# Mutating a nanobody against the FMN reductase RutF

The surface the nanobody covered on RutF, a bacterial NADH-dependent FMN reductase, combined a loop bearing a methionine, the end of a helix, and an acidic patch of loop and strand.

The target sequence: MAVDNQTSNPHFTYYMSFYSGRMLIKYLPDGVGRYSKHSGQGTIQFRNNVMVQATDFRNAMSLLTSAVSVVTTAGMSGRFGFTASAVCSVTDTPPTLLVCMNQSASSHAHFLDNKILTVNVLGAHHEHISKAFSSKLTPEERFKHGEWIELETGSPVLDDALVSFDCEIDQIQQVGTHTILICPIVAIKQSQHDQSLVYFNRAYHQVGQTEIV

The starting nanobody: EVQLVESGGGLVRAGGSLRLSCAASLRLPDYDVYGLGWFRQDPGKEREFVAAISTDLGTTSYPDSVKGRFTISKDNARNAVYLQMNNLKPEDTAVYYCAVEVRRRGRVKRYMYWGQGTQVTVSS

Predicted complex (target, then binder):
Amino acid sequence: MAVDNQTSNPHFTYYMSFYSGRMLIKYLPDGVGRYSKHSGQGTIQFRNNVMVQATDFRNAMSLLTSAVSVVTTAGMSGRFGFTASAVCSVTDTPPTLLVCMNQSASSHAHFLDNKILTVNVLGAHHEHISKAFSSKLTPEERFKHGEWIELETGSPVLDDALVSFDCEIDQIQQVGTHTILICPIVAIKQSQHDQSLVYFNRAYHQVGQTEIV
Amino acid sequence: EVQLVESGGGLVRAGGSLRLSCAASLRLPDYDVYGLGWFRQDPGKEREFVAAISTDLGTTSYPDSVKGRFTISKDNARNAVYLQMNNLKPEDTAVYYCAVEVRRRGRVKRYMYWGQGTQVTVSS
């Protein structure tokens, strides 16, 4: 062997021990599929066994405080929207955000076909709108909550949102049960409201009261 | 320029079938076409969405009132859009309009273009 340096499976055993700073690999009577050792062989490929359970993931993610938005679109078949917390700024060159959307949502195909959306960031007074757009209401019934206008794309814009980002959908990426929508921003409307609606630990909260110092 | 000419309307008894056709001339050098569809309108009422087919993925959409009875299709070689209407009911009586949804290149707002309409009458 010209390369004796393959004394181990380096991306398994070595990185696990060093990266964690703790002994994540212990004596596990049934840990054969969870541990990888150096090359000789009995190397167990740790990465083929995803360790995090979906329930543990969801419980942990409930502690990640998130702003609440209603994401909307419009097309030939009408207006659609859903309550979302998976919205993130991507870059300002050009101004771009992303939205993560469940592929099982009934509106999913409409977003992909329409290729436009608006992210309507909810203010503290909008809990009722958040609930409407995450309920079993029809699209027509959902849009009875709030006052809706248009900016550039024709996607519904909540008139009194904290801020609305009117977007094209430029790229999509499917990941498991969800689709990531990469959305260049073509117009912005901001209101005078200064209190945000957030979701934390499976409950709504309000943020934005600034103490005068 | 957009020219949409509907045909295939007429009088039919309840439970019967009709097939509507739309001859489309879509000469839109500065526009992208997003969808083709059918709407219907009774006198004195707003136009009602009936069916759509997307130009990119071919995704079809129907309201519950016609789902399972109506089928939209397109023929790109013939520049045609069709609506197969089965198990027709008196409530389906209306003027049926072919429609195209477009966006001008460099702009994001969507526009609708309409045909002249074809009458469908369903007798009991």
């Amino acid at each position: 062997m010209a390369v004796d340096n393959q004394t181990s499976n380096p991306h398994f055993t070595y990185y696990m021990s060093f990266y964690s700073g703790r002994m994540l690999i212990k004596y596990l009577p049934d840990g054969v599929g969870r541990y990888s050792k150096h090359s000789g062989q009995g190397t167990i490929q740790f990465r083929n066994n995803v360790m995090v359970q979906a329930t543990d993931f969801r419980n942990a993610m409930s502690l990640l405080t998130s702003a609440v938005s209603v994401v909307t679109t419009a097309g030939m078949s009408g207006r659609f929207g859903f309550t979302a917390s998976a919205v993130c700024s991507v870059t300002d060159t050009p101004p771009t955000l992303l939205v993560c959307m469940n592929q099982s949502a009934s509106s999913h195909a409409h977003f992909l076909d329409n290729k436009i959306l608006t992210v309507n960031v909810l203010g503290a007074h909008h809990e009722h709108i958040s609930k409407a757009f995450s309920s079993k209401l029809t699209p027509e019934e959902r849009f009875k909550h709030g006052e809706w206008i248009e900016l550039e794309t024709g996607s519904p814009v909540l008139d009194d949102a904290l801020v609305s980002f009117d977007c094209e959908i430029d790229q999509i990426q499917q990941v498991g049960t969800h689709t990531i929508l990469i959305c260049p921003i073509v117009a912005i409307k901001q209101s005078q409201h200064d209190q945000s609606l957030v979701y934390f630990n499976r409950a709504y909260h309000q943020v934005g009261q600034t103490e005068i110092v | 320029e957009v020219q949409l000419v509907e045909s295939g309307g007429g009088l039919v008894r309840a439970g019967g079938s009709l097939r509507l056709s739309c001859a489309a001339s879509l000469r839109l050098p500065d526009y992208d076409v997003y969808g083709l569809g059918w709407f219907r309108q009774d006198p004195g009422k707003e136009r009602e969405f009936v069916a759509a087919i997307s130009t990119d993925l071919g995704t079809t959409s129907y309201p519950d009132s016609v789902k399972g009875r109506f089928t939209i299709s397109k023929d790109n070689a013939r520049n045609a859009v069709y609506l197969q209407m089965n198990n027709l009911k008196p409530e389906d009586t209306a003027v049926y309009y072919c429609a195209v949804e477009v966006r001008r290149r460099g702009r994001v707002k969507r526009y609708m273009y309409w045909g002249q309409g074809t009458q469908v009458t369903v007798s009991s």

Every structure and binding effect here was computed, not measured. Numbering runs sequentially along each chain rather than by an antibody scheme. Mutations were always in the binder, and each step was compared with the best design so far, the reference.

## 1. G35H+A52P+V108I+R110H

Binder Gly35 grazed target Met76, and Ala52 packed against it. In CDR3, Val108 lay on target Glu152, Thr153, Glu168 and Val186, while Arg110 hydrogen-bonded to the Asn114 backbone.

Following these mutations, the complex showed impaired predicted binding. His35 and Pro52 packed on Met76, but Ile108 lost Glu168 and His110 traded Asn114 for Ile116. Framework Phe49 also left target Met76 and Ser77, perhaps crowded out.

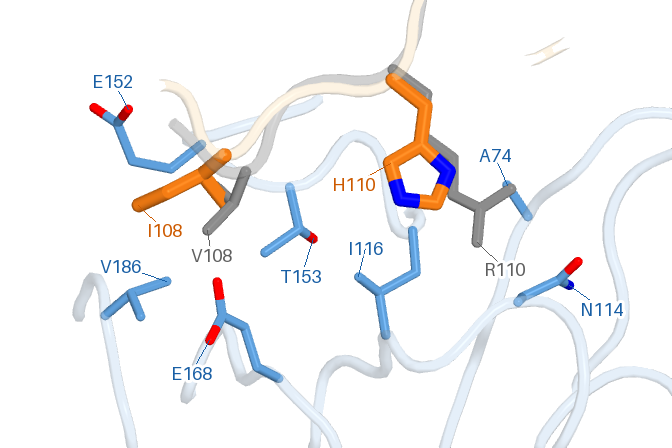
V108I and R110H near target Asn114, Ile116 and Glu168, with old side chains gray, new ones orange and target residues blue. The close-ups each come from a single predicted structure, whose polar contacts are dashed; the discussion ignores those that don't recur across predictions.

## 2. L36N+K109R

Leu36 in CDR1 only brushed target Met76, as Lys109 in CDR3 did Glu152.

Taken together, the mutations appeared to favor binding in the model, and this became the reference. Asn36 stayed peripheral, while Arg109 formed a salt bridge with target Glu150. Arginine's longer reach plausibly helped, though it was not tested alone.

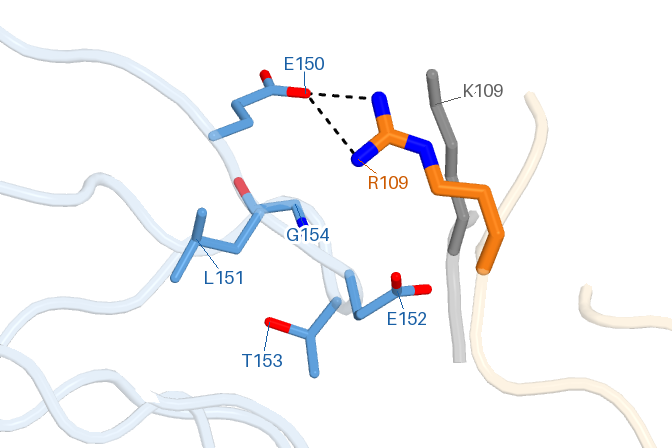
K109R beside target Glu150 and Glu152.

## 3. G37S+D56F+E101D+V108T

Asp56 in CDR2 formed a salt bridge with target Lys115. Binder Gly37 and Glu101 skimmed Met76, and Val108 rested on Glu152 and Thr153.

Adding these mutations was predicted to make binding much weaker. Phe56 packed on target Asp113 and Lys115 but could not pair charges, a likely cost. Thr108 packed only on Val186, and Ser37 and Asp101 met Met76 as framework Phe39 lost it.

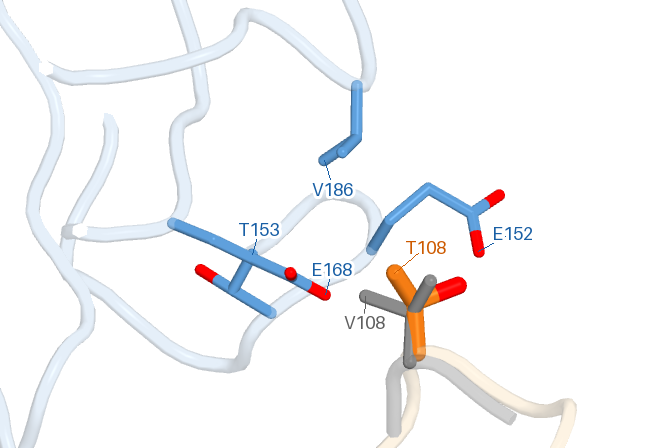
V108T among target Glu152, Thr153, Glu168 and Val186.

## 4. S61N+R109E

Ser61 in CDR2 lay at the fringe of target Ser77 and His110, and Arg109 paired with Glu150.

Next to the reference, the variant was predicted to bind far worse. Asn61 hydrogen-bonded to target His110, but Glu109 sat close to the like-charged Glu152, and the pose shifted. Repulsion probably outweighed the new bond.

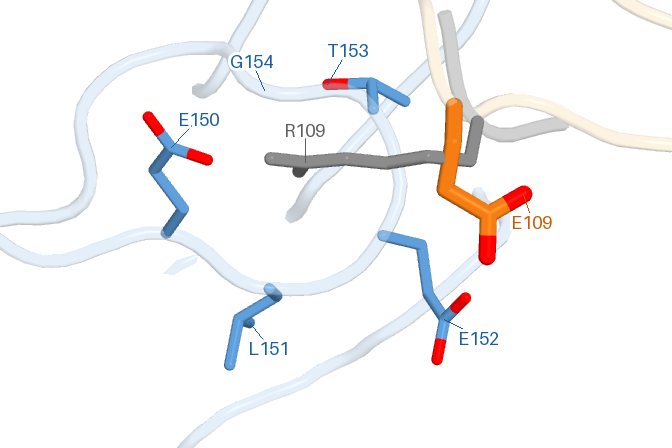
R109E facing target Glu150 and Glu152.

## 5. D56V+E101D+R109Y+R110Y

Binder Asp56 and Arg109 held salt bridges to target Lys115 and Glu150. Glu101 grazed Gly75 and Met76, and Arg110 now lay against Ile116.

Following the mutations, computed binding was impaired. Both bridges vanished, as did that of binder Arg103 with Glu168. Tyr110 bonded to the target's Asn114 backbone and Val56 packed on Lys115, apparently too little to replace the charge pairs.

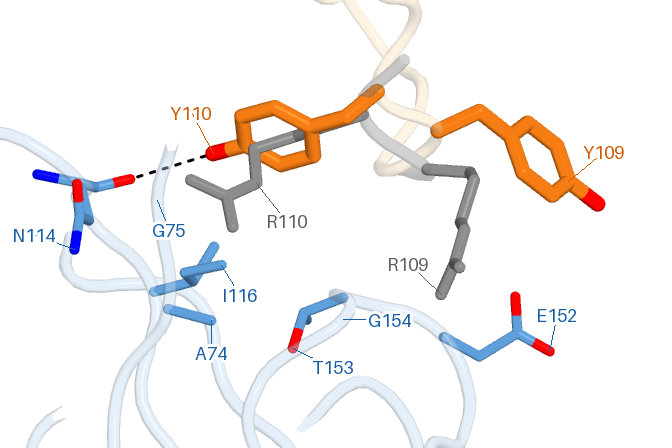
R110Y and R109Y near target Asn114, Ile116 and Glu152.

## 6. G35Q+R110P

Gly35 had no side chain to offer target Met76, and Arg110 leaned on Ile116.

Taken as a pair, the mutations appeared to favor modelled binding and were carried forward. Gln35 packed on Met76 and hydrogen-bonded to target Asn114. Pro110 made little contact, but its neighbors gained some, Val108 with Glu168 and Arg109 with Thr153. Glutamine may have filled a gap while proline steadied CDR3.

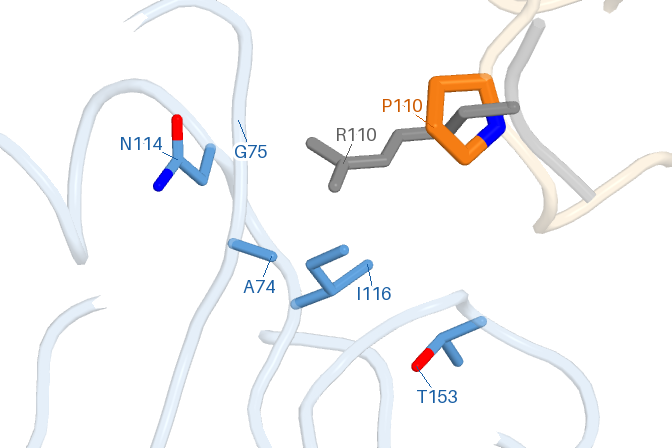
R110P near target Asn114, Ile116 and Thr153.

## 7. Y34I+V108P

Tyr34 in CDR1 packed on target Lys115, and Val108 covered Glu152, Thr153, Glu168 and Val186.

With this pair added, binding was expected to be weaker. Pro108 kept valine's contacts, but Ile34 left Lys115 and only grazed Asp113. That lost packing was the most visible explanation.

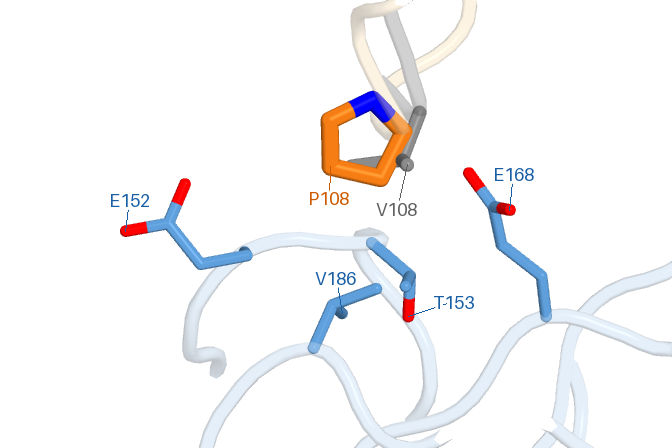
V108P against target Glu152, Thr153, Glu168 and Val186.

## 8. T59K+V108H

Thr59 in CDR2 hydrogen-bonded to target Asp113 in the helix, and Val108 sat on the acidic patch.

Against the reference, predicted binding was far worse. Lys59 packed on target Ala109 instead of pairing with Asp113, and binder Leu57 lost Asp113 too. His108 gained a hydrogen bond to Glu168 but gave up Thr153. Loosening the hold on Asp113 probably mattered.

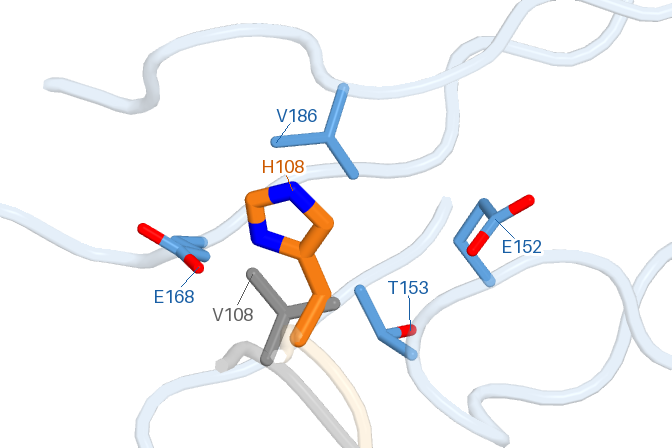
V108H near target Glu152, Glu168 and Val186.

## 9. D56E+T59V+S61D+A99M

Binder Asp56 and Thr59 engaged target Lys115 and Asp113. Ser61 brushed Ser77 and His110, and Ala99 in CDR3 brushed Met76.

Following these mutations, predicted binding was severely impaired. The model could not place the nanobody reliably, so contacts offered no explanation. Valine lacks threonine's hydroxyl, but any of the changes could have contributed.

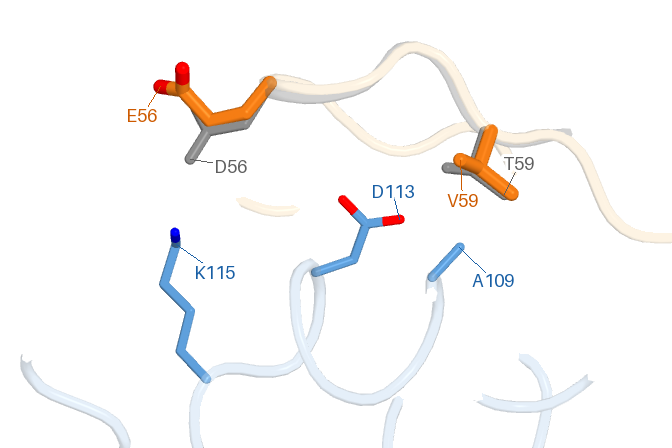
D56E and T59V laid onto the earlier design's pose, near target Ala109, Asp113 and Lys115.

## 10. V108Y+R109H

Val108 kept its place on the acidic patch. Arg109 paired with target Glu150, hydrogen-bonded to the Leu151 backbone and packed on Thr153.

Together, the mutations appeared to disfavor binding strongly in the model. Tyr108 lost Glu152, and His109 made only glancing contacts. Shorter and mostly uncharged, histidine seemed a poor substitute for arginine.

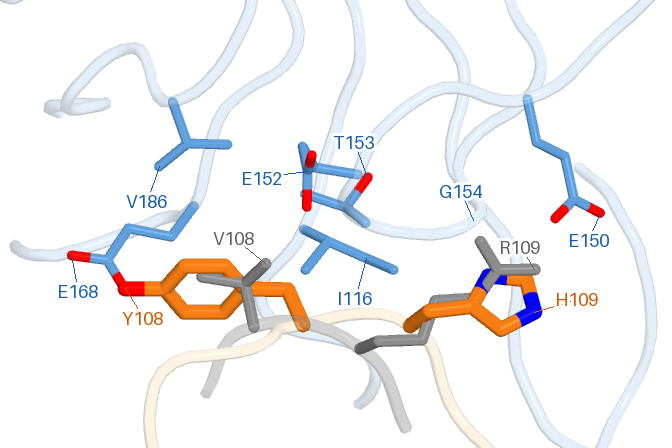
V108Y and R109H near target Glu150, Glu152, Thr153 and Glu168.

## 11. S61V+P110H

Both old residues were marginal, Ser61 near target Ser77 and His110, and Pro110 near Thr153.

Adding the pair was predicted to weaken binding. Val61 packed on Ser77 and His110, and the binder's own His110 on Ile116, yet Arg109 slipped off Thr153. Proline may have contributed more through loop shape than through contact.

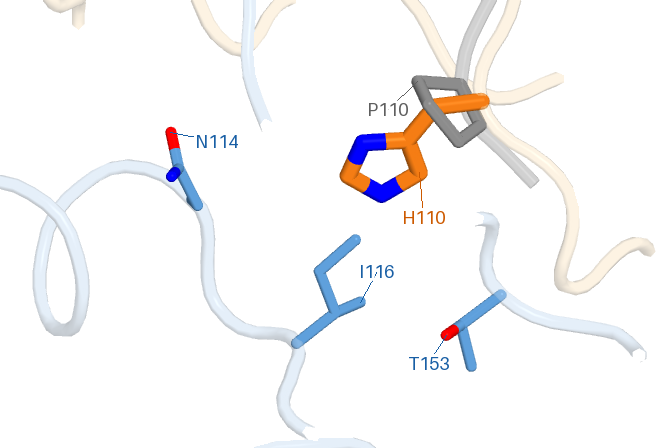
P110H near target Asn114, Ile116 and Thr153.

## 12. Y34Q+S54T+D56E+L57F

Tyr34 and Asp56 held target Lys115. In CDR2, Ser54 hydrogen-bonded to Asp113, and Leu57 packed on Leu112 and Asp113.

Beside the reference, the variant was modelled as binding far worse. Glu56 kept the salt bridge, but Thr54 lost the hydrogen bond, and Gln34 and Phe57 hardly reached the target. The fit around Asp113 seemed intolerant of extra bulk.

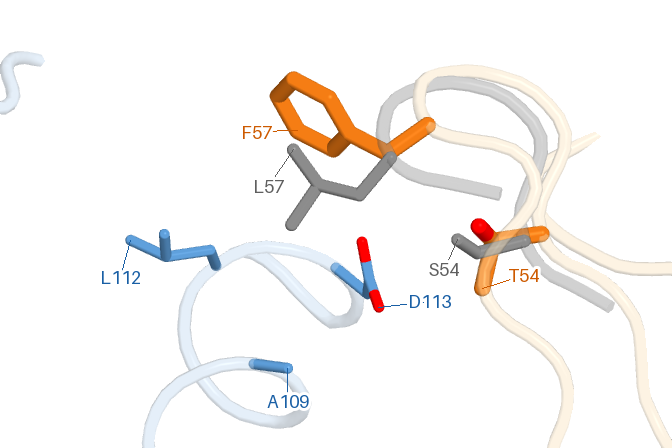
L57F and S54T beside target Ala109, Leu112 and Asp113.

## 13. Y34I+N36M+R103K+V108P

Tyr34 packed on target Lys115, Asn36 grazed Met76, and Val108 covered the acidic patch. Arg103 in CDR3 now hydrogen-bonded to the Asn114 backbone.

Following these mutations, the complex showed improved predicted binding and became the reference. Lys103 formed a salt bridge with target Glu168, Ile34 packed on Lys115, and Pro108 on Glu152 and Val186. Since Y34I+V108P had fared worse in step 7, the difference lay in adding N36M and R103K. With Met36 still peripheral, the lysine's charge pair was the likelier cause.

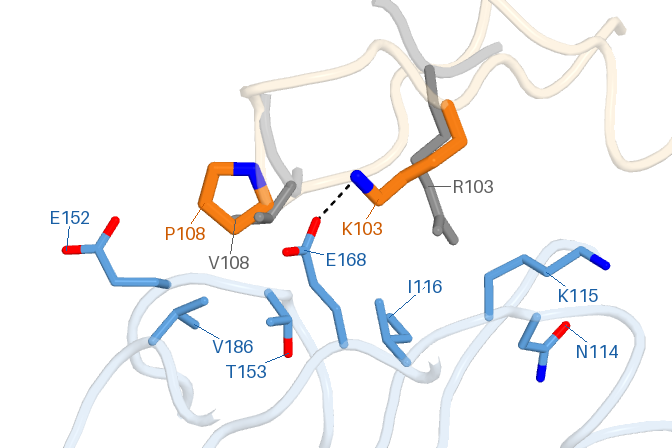
V108P and R103K near target Asn114, Glu152, Glu168 and Val186.

## 14. M36N+T59R

Met36 skimmed target Met76, while Thr59 packed on Ala109 and hydrogen-bonded to Asp113.

Taken together, the mutations appeared to disfavor computed binding. Asn36 made little contact, and Arg59 gained a salt bridge with Asp113, but binder Leu57 came off Leu112. As with lysine in step 8, a long side chain here may have disturbed Leu57.

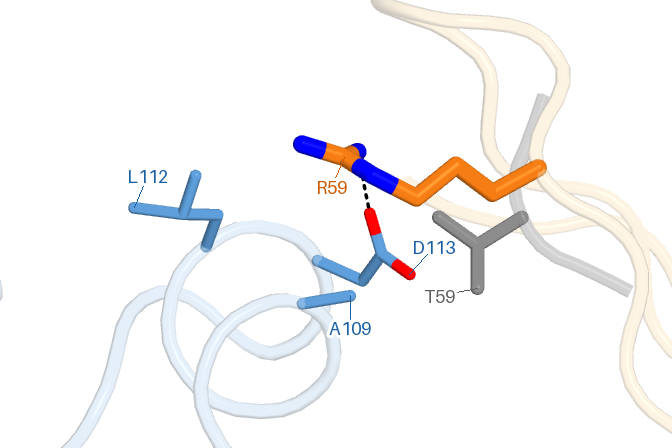
T59R beside target Ala109, Leu112 and Asp113.

## 15. M36I+P108G

Met36 lay at the edge of target Met76, and Pro108 packed on Glu152 and Val186.

With these mutations added, binding was expected to be weaker. Ile36 remained peripheral. Gly108 made a backbone hydrogen bond to Glu168 but lost the packing, and binder Arg109 lost its bond to Leu151. A more flexible CDR3 was a plausible cause.

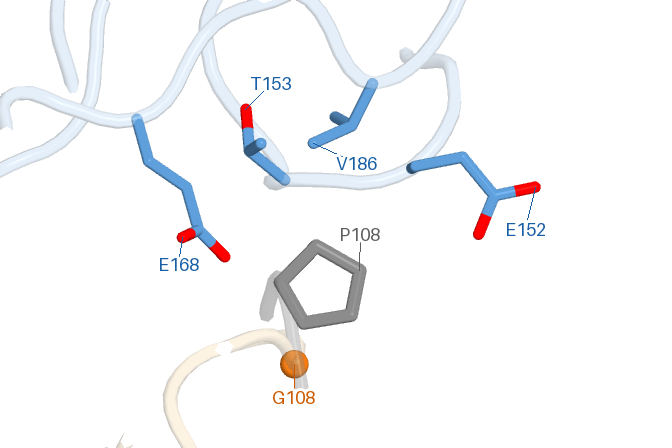
P108G near target Glu152, Glu168 and Val186.

## 16. S54Y+R109G

Binder Ser54 hydrogen-bonded to target Asp113, and Arg109 engaged Glu150, Leu151 and Thr153.

Compared with the reference, the variant was predicted to bind far worse. No trustworthy pose emerged, so the cause stayed uncertain. Tyrosine may have crowded Asp113, and glycine could supply none of arginine's side-chain contacts.

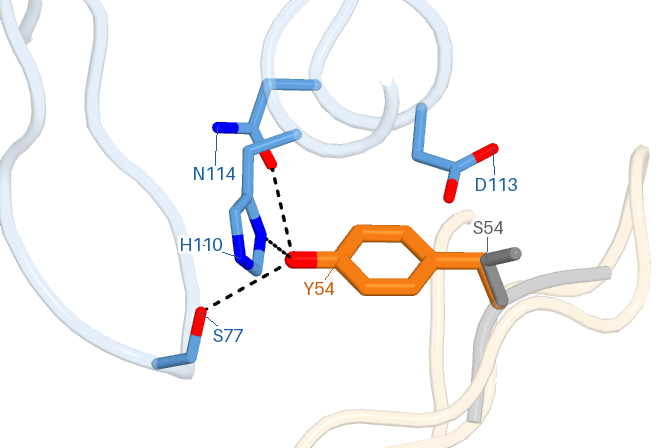
S54Y near target Ser77, His110, Asp113 and Asn114.

## What this target wants from a binder

The best design came from step 13 and carried Y34I+G35Q+L36M+R103K+V108P+K109R+R110P. It was predicted to bind far better than the start, with a confidently modelled interface.

Its sequence: EVQLVESGGGLVRAGGSLRLSCAASLRLPDYDVIQMGWFRQDPGKEREFVAAISTDLGTTSYPDSVKGRFTISKDNARNAVYLQMNNLKPEDTAVYYCAVEVKRRGRPRPYMYWGQGTQVTVSS

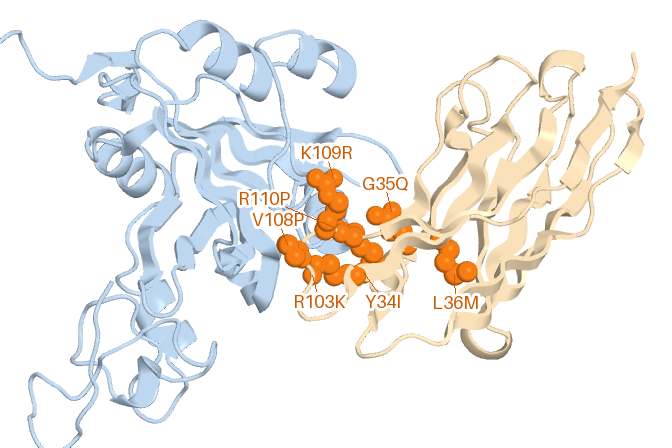
The final complex, with the target pale blue, the binder pale orange and side chains that differ from the start as orange spheres.

Because mutations always came in groups, individual preferences remained inferences. The predictions favored complementary charges: binder Arg109 against target Glu150, Lys103 against Glu168, and Asp56 against Lys115. Around target Asp113 they favored small hydroxyl side chains at binder positions 54 and 59, with Leu57 packed on the helix.

Target Met76 was best covered by binder Phe39, Phe49, Ala52 and Met112, joined by Gln35, which also bonded to Asn114. The favored designs had a hydrophobic residue at 34 against Lys115, compact valine or proline at 108, and proline at 110.

The predictions argued against replacing Arg109, particularly with an acid, removing the charge at 56, enlarging residues 54, 57 or 59, and putting a bulky side chain or glycine at 108. New contacts seldom paid when established ones were lost.